Client: My target is a YafQ family toxin from a type II toxin-antitoxin system in a Synergistaceae bacterium. Its sequence, possibly just one domain, is: MRSVRQTRQTAAFKRDFKREIKRASRHILKERLWGVVAALTMGSPLDPSYRDHPLGGNWRGHRECHIAPDLLLLYYLSEDALTLVRLGSHAELFGL

My starting nanobody is: DVQLVESGGGVVQPGGSLRLSCVASGYGASFYLMGWYRQAPGKEREKVAHIDTSGKTDYADSAKGRFTISRDESKNTVYLQMNSLRPEDTAAYYCRALSTSDLNVYWGQGTLVTVSS

In silico complex, binder last:
């Protein structure tokens, strides 16, 4: 696995990110979101506290990790890129 | 627009030293992770060193003990101090940064380092 990836962002993620940066404490985003993105773009393992795991069903091939108790990052990895798909609460991401 | 500009490359004899600088500019130029990569002719680009906002560093095995990455947040600048240079360190050196404002990865244009006897 290459240790260097670029980032890509979906339109939904860009909207999610703008929303979350207005709400969330910058501390949480600085500590955990940027940390996950840095680790994944370098191919480093994630701290177990992120509870990173694969998704099934309509999200097959995607992964979810926990930035905070009700703040989730949905993403997928390819050889050359980390694609950031969604950022938000369980309700926001899964249709409630 | 975020822009990264490297400087400090040049020609040096084996055993010599160089200090590379990378100055970041542009609206929203705030970075979580900054670092250095290098690419020698005919080879793939490889990591040299990274530093995050807490000052935590990560070095490639080839750089450990000889190179030091550091960061000046007030100047939006990252440095690579390269000591005990060897001919195999000859490469173009590129600055890379992960932006806190948009989560994009940015690259500089590169600065050439030549180590020759």
């Amino acid at each position: 696995m290459r240790s260097v990836r670029q980032t890509r962002q979906t339109a939904a993620f860009k909207r999610d990110f703008k929303r979350e940066i207005k709400r969330a404490s910058r501390h949480i985003l600085k500590e955990r979101l940027w940390g996950v993105v840095a680790a994944l773009t370098m191919g480093s393992p994630l701290d177990p506290s992120y509870r990173d795991h694969p998704l099934g069903g309509n999200w097959r091939g995607h992964r979810e990790c926990h930035i905070a108790p009700d703040l989730l990052l949905l993403y997928y990895l390819s050889e050359d890129a980390l694609t950031l798909v969604r950022l938000g609460s369980h309700a926001e991401l899964f249709g409630l | 627009d975020v822009q990264l500009v490297e400087s400090g490359g040049g020609v040096v004899q084996p055993g010599g030293s160089l200090r590379l600088s990378c100055v970041a500019s542009g609206y929203g130029a705030s970075f979580y992770l900054m670092g250095w990569y290098r690419q020698a002719p005919g080879k793939e680009r490889e990591k040299v060193a990274h530093i995050d906002t807490s000052g935590k560093t990560d070095y490639a095995d080839s750089a450990k003990g000889r190179f030091t990455i550091s960061r000046d947040e007030s100047k939006n600048t990252v440095y690579l101090q390269m000591n005990s240079l060897r001919p195999e360190d000859t490469a173009a050196y590129y600055c890379r940064a992960l932006s806190t404002s948009d989560l994009n990865v940015y690259w500089g244009q590169g600065t050439l380092v030549t180590v020759s006897s």

Where does it sit?

Consultant: Against the target's helical residues F13, F17, W34, G35, V37, A38 and M42, and neighbouring loop and strand residues V4, R5, T7, Q9 and L84. Nothing here is measured: all structures and binding effects are computed. Nanobody numbering simply runs along the sequence, and each variant is compared with the parent, the best design so far.

Client: What is the impact of D102S on binding strength?

Consultant: Predicted binding strength decreases. The binder's D102, in CDR3, hydrogen-bonds through its backbone to the target's Q9, and with serine no reliable pose emerges. Serine has the same backbone, so aspartate may help shape the loop.

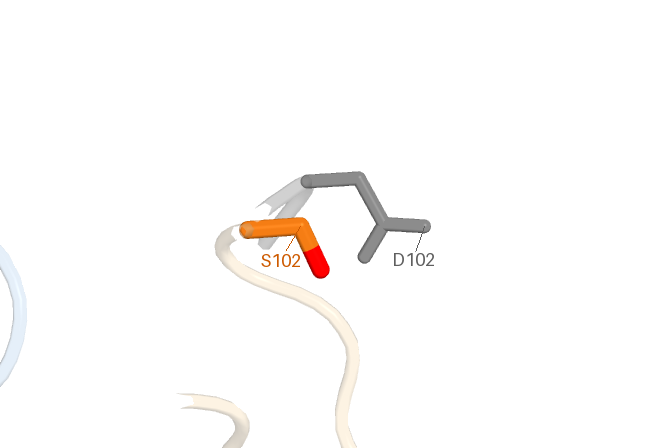
D102S, with no target residue near enough to draw; close-ups show old side chains gray, new ones orange and target residues blue. Only one of the repeated predictions is pictured each time, with dashes for its possible hydrogen bonds; a bond that most other predictions lack is treated as absent in the text.

Client: Does H50L+D102T+L103T+N104Q reduce affinity?

Consultant: Yes, predicted affinity falls, and the binder's placement becomes uncertain. In the parent, H50 in CDR2 meets the target's M42, D102 and N104 bond to its Q9, and L103 nestles among its F13, F17, W34, V37 and L84. Threonine probably fills that greasy pocket poorly, but any of these changes could contribute.

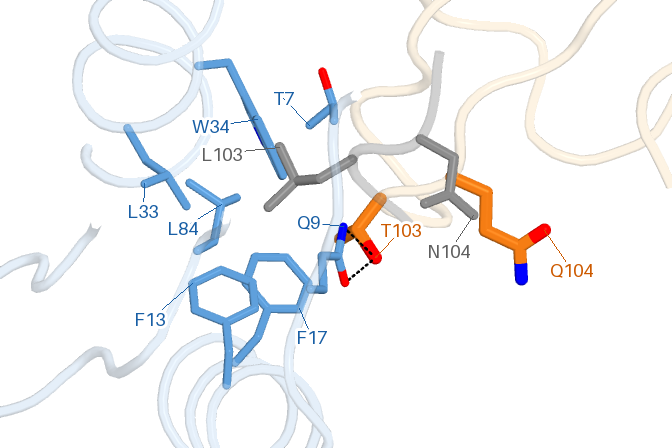
L103T and N104Q near target T7, Q9, F13, F17 and W34.

Client: What does S99N do to binding?

Consultant: Improvement, as predicted. The contacts don't explain it: this CDR3 position loses its backbone hydrogen bond to the target's W34, and the binder's L103 loses touch with target V37. S99N becomes the parent.

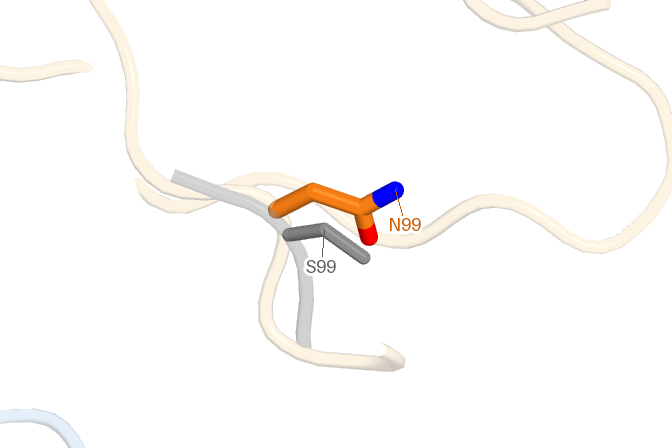
S99N, with no target residue within drawing range.

Client: How does T100M+L103Y affect binding?

Consultant: Modelled binding weakens sharply, with no dependable pose. The parent's T100 lies against the target's W34 and bonds to it through the backbone, while L103 touches target F13, F17 and L84. Both replacements are bigger and may crowd the site.

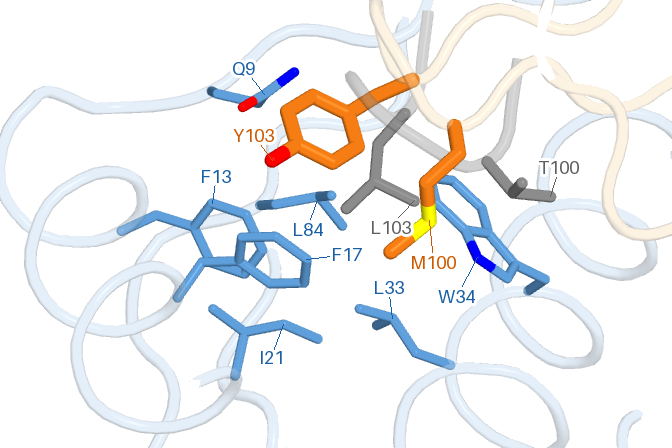
T100M and L103Y beside target F13, F17, W34 and L84.

Client: Does L98N lower affinity?

Consultant: Yes, expected affinity drops steeply. L98, in CDR3, covers the target's V37 and A38, and with asparagine the binder has no clear placement. A polar amide likely suits that nonpolar helix face badly.

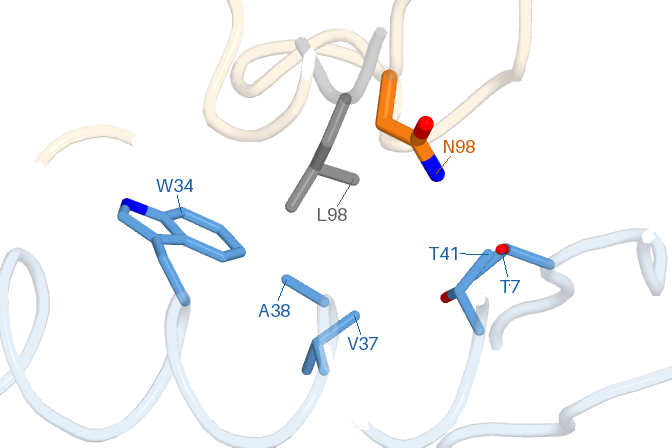
L98N near target W34, V37, A38 and T41.

Client: A verdict on S101N+L103A?

Consultant: Decline, a large one in the prediction, which settles on no pose. The binder's S101 only grazes the target's F17, whereas L103 reaches F13, F17 and L84. Alanine would leave that pocket underfilled, though its effect isn't separated from asparagine's.

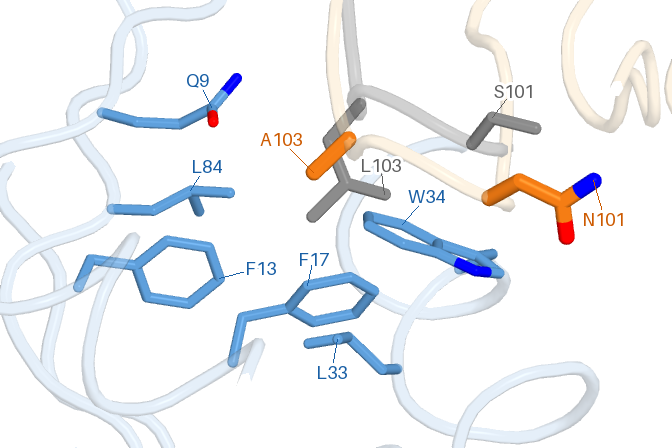
S101N and L103A by target F13, F17 and L84.

Client: What is the impact of I51L+L98P+T100D+S101K?

Consultant: Computed binding strength falls greatly, and the pose is unresolved. The binder's I51 and S101 merely brush the target's M42 and F17, respectively, but L98 and T100 rest on its helix at W34, V37 and A38. Proline could distort CDR3, and aspartate puts charge beside a nonpolar surface.

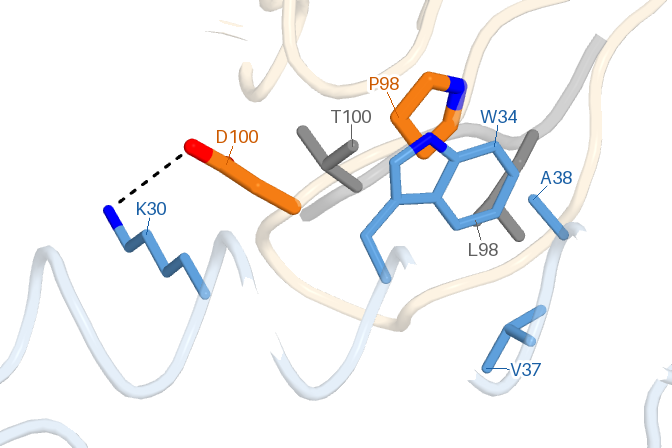
L98P and T100D near target K30, W34, V37 and A38.

Client: Does S54K+T57I+R96Y+V105Y reduce affinity?

Consultant: No, predicted affinity rises, and this becomes the parent. In CDR2, position 54 goes from no stable contact to a salt bridge with the target's E31, while 57 stays unengaged. In CDR3, Y96 gives up arginine's bonds to the target's R5 and T41 backbone, keeps V4 and gains M42. Where V105 touches only target T41, Y105 hydrogen-bonds to it and also spans V4, T7 and M42. Broad rings plausibly suit this mostly nonpolar patch, but the credit belongs to the set.

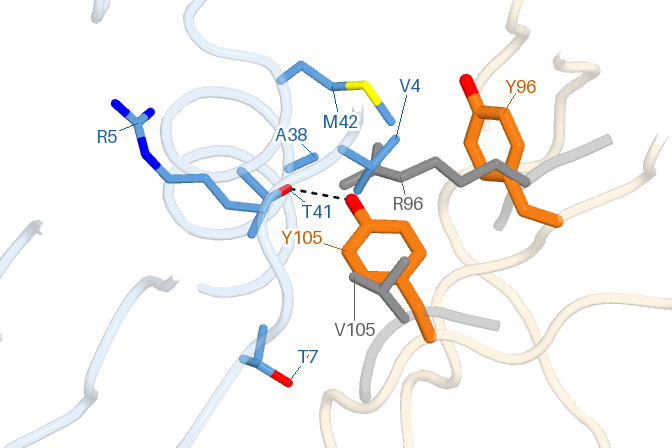
R96Y and V105Y among target V4, R5, T7, T41 and M42.

Client: And D52N+D58T?

Consultant: Improvement, by prediction, so both carry forward. Neither CDR2 position holds a lasting target contact before or after. Removing negative charge might help, but the contacts offer no explanation.

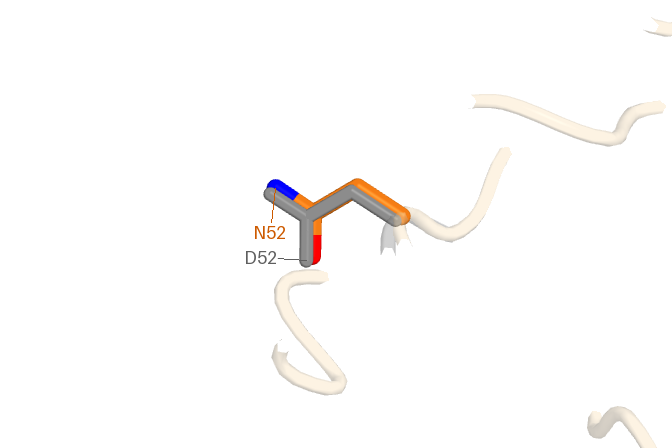
D52N, with no target residue close enough to show.

Client: What happens to binding with L98D+T100I+D102N+Y105N?

Consultant: It is predicted to weaken greatly, leaving no trustworthy pose. The parent uses these positions to hold the target's V37 and A38, W34, Q9, and the patch around T41. Trading leucine and tyrosine for small polar residues probably sacrifices nonpolar coverage.

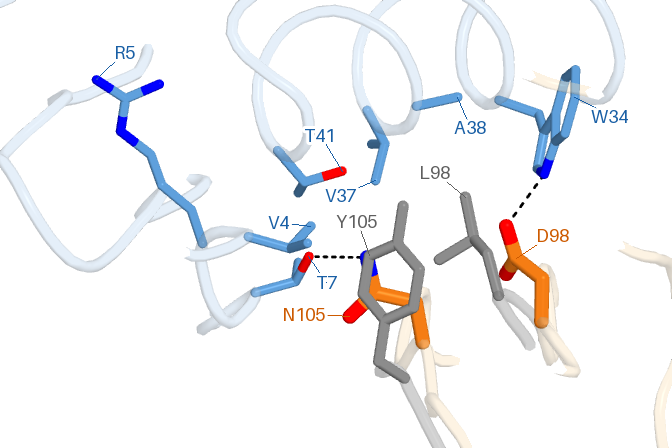
L98D and Y105N near target V4, T7, V37, A38 and T41.

Client: Does Y96G cost affinity?

Consultant: Yes, modelled affinity falls a long way. Glycine loses tyrosine's contact with the target's V4 and M42. The binder's Y105 also loses its contact with target T7 and its bond to T41, and framework E44 loses its salt bridge to target R2. The ring therefore seems to support the wider interface.

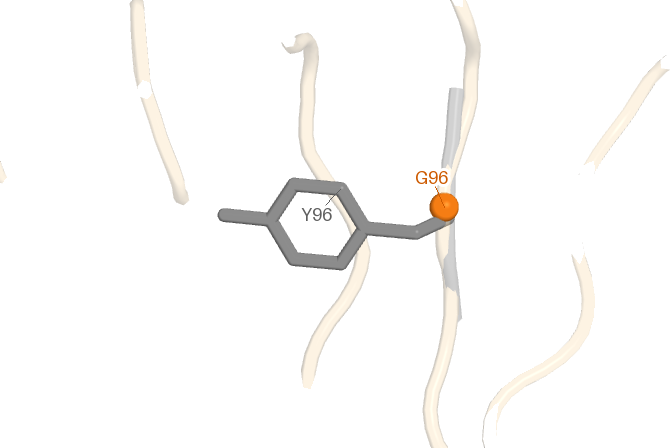
Y96G, with the old binder laid onto the new pose and no target residue near enough to draw.

Client: Your word for K54H+L98R+S101M+L103V?

Consultant: Decline, predicted to be severe, with no convincing pose. Mostly neutral histidine is unlikely to keep K54's salt bridge to the target's E31. Arginine brings charge to its V37 and A38, valine has less reach toward its F13 and F17, and methionine adds bulk where serine skims F17. Their shares can't be separated.

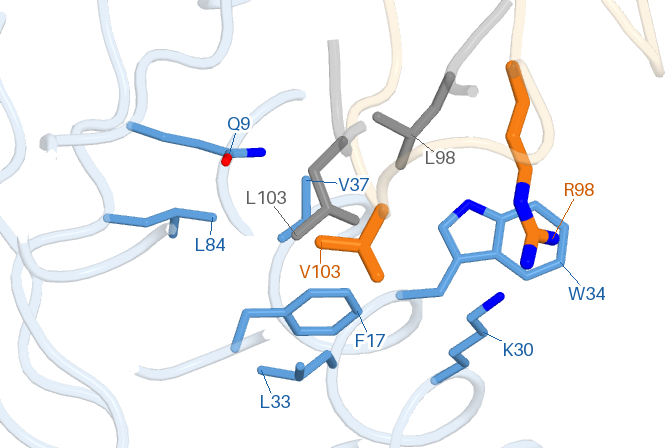
L98R and L103V near target F17, W34, V37 and L84.

Client: What is the impact of I57T+Y96R+N104S+Y105W?

Consultant: Expected binding strength decreases sharply. R96 bonds to the target's R5 backbone but gives up V4 and M42. W105 keeps target T41 and M42 and gains A38, yet loses V4 and T7. S104 only brushes target T7, where asparagine hydrogen-bonds, and 57 remains unengaged. The binder's E44 and K47 also lose bonds to target R2 and M42, respectively. Together, this suggests a looser grip on the target's N-terminal stretch.

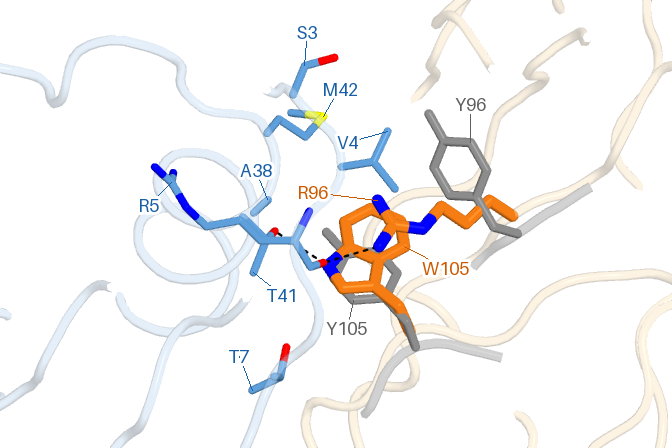
Y96R and Y105W among target V4, R5, T7, A38, T41 and M42.

Client: Does L98E reduce affinity?

Consultant: Yes, markedly in the prediction, and the pose becomes doubtful. Leucine's place against the target's V37 and A38 goes to a carboxylate, which is likely costly to bury there. That agrees with L98N.

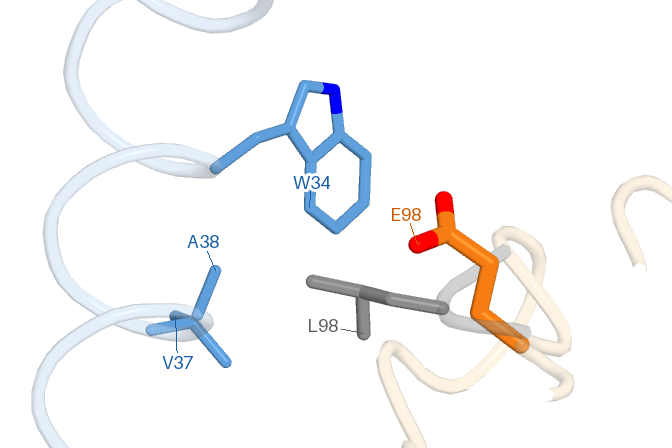
L98E beside target W34, V37 and A38.

Client: Can you sum up L98I+T100R?

Consultant: Decline, computed to be large, with no settled placement. Isoleucine stays nonpolar but branches closer to the backbone, so it may fit the target's V37 and A38 differently. Arginine is far longer than the threonine against its W34. Either could be responsible.

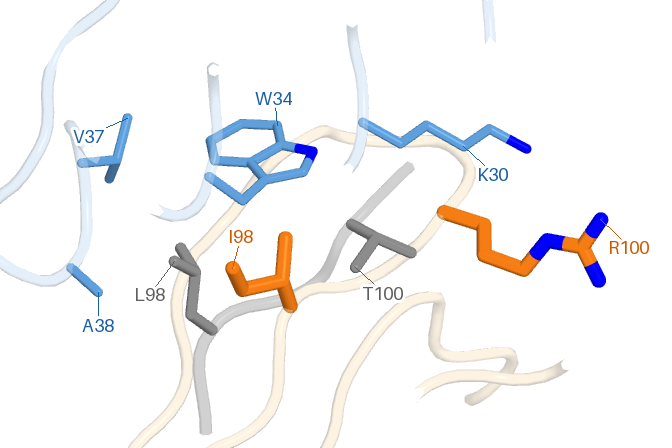
L98I and T100R near target K30, W34, V37 and A38.

Client: How does Y96S+L98F+L103T+N104T affect binding?

Consultant: Predicted binding drops heavily, and no credible pose appears. Serine removes the ring over the target's V4 and M42, and phenylalanine adds bulk at its V37 and A38. The threonines replace the leucine by its F13 and F17 and the asparagine bonded to its T7. The loss at 96 echoes Y96G, but isn't isolated here.

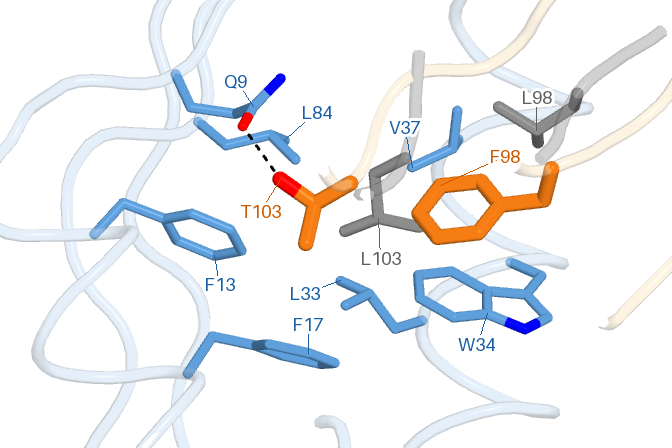
L98F and L103T near target F13, F17, W34 and V37.

Client: Does T100L weaken affinity?

Consultant: Yes, modelled affinity falls substantially, and the binder's position is unclear. Threonine lies against the target's W34, and a greasier residue is no substitute. Its compact shape or its hydroxyl may be what the loop needs.

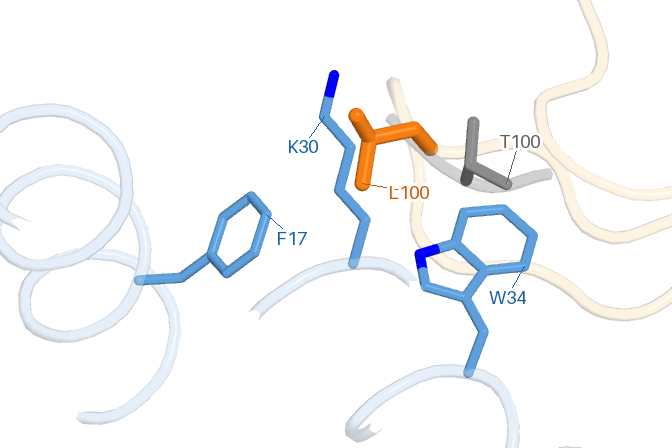
T100L near target F17, K30 and W34.

Client: A verdict on L98F+L103R?

Consultant: Decline, a steep one as predicted, without a reliable pose. Both leucines leave nonpolar sites. Phenylalanine may crowd the target's V37 and A38, and arginine carries charge toward its F13 and F17, though neither is tried alone.

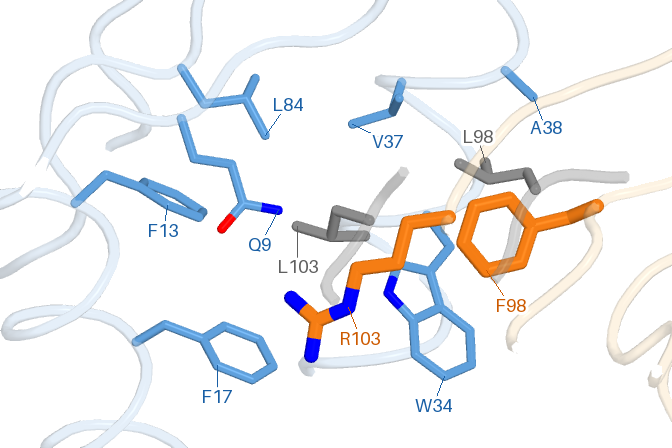
L98F and L103R among target F13, F17, V37 and A38.

Client: What is the impact of D102E?

Consultant: Predicted binding strength decreases greatly, and the pose bonding this backbone to the target's Q9 is no longer dependable. Glutamate keeps the charge, so together with D102S this suggests that aspartate's particular geometry matters.

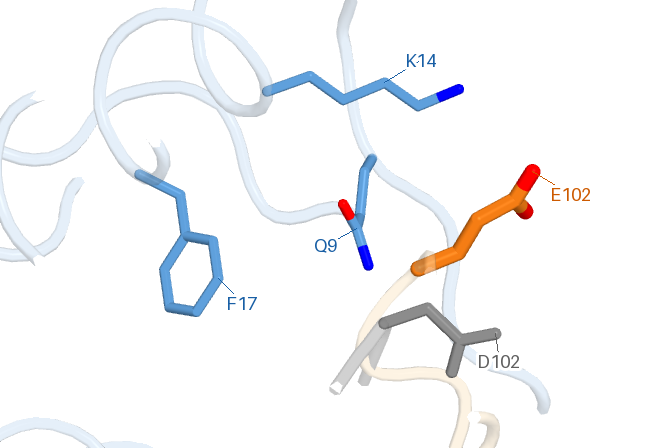
D102E near target Q9, K14 and F17.

Client: Which design comes out best overall?

Consultant: The one carrying D52N+S54K+T57I+D58T+R96Y+S99N+V105Y. It is predicted to bind far better than the start, with moderate confidence in the interface. Its sequence is: DVQLVESGGGVVQPGGSLRLSCVASGYGASFYLMGWYRQAPGKEREKVAHINTKGKITYADSAKGRFTISRDESKNTVYLQMNSLRPEDTAAYYCYALNTSDLNYYWGQGTLVTVSS

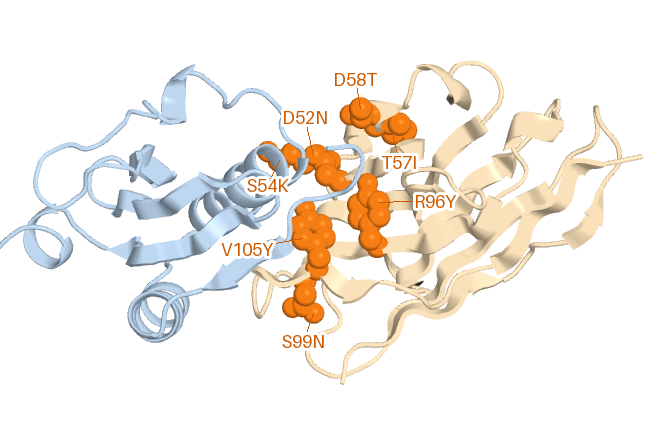
The final complex, target pale blue and binder pale orange, with side chains that differ from the start as orange spheres.

Client: So what does this target want from a binder?

Consultant: The predictions favor a closely fitted CDR3: leucine at 98 over the target's V37 and A38, compact threonine at 100 against its W34, and aspartate at 102 by its Q9. They also favor tyrosine at 96 over its V4 and M42. Single changes support each of these.

Evidence from combined changes favors leucine at 103 by the target's F13 and F17, asparagine at 104 bonding to its T7, tyrosine at 105 bonding to its T41, and lysine at 54 opposite its E31. Asparagine at 99 and uncharged residues at 52 and 58 are favored without steady contact. Around this core, the binder's Y32, L33 and H50 cover the target helix, while framework E44, R45, K47 and W107 hold the target's N-terminal stretch.

The predictions argue against polar or charged residues at 98, bulk at 100, stripping the ring from 96, and even a conservative swap at 102. Every variant replacing L103 also fares worse, though always alongside other changes.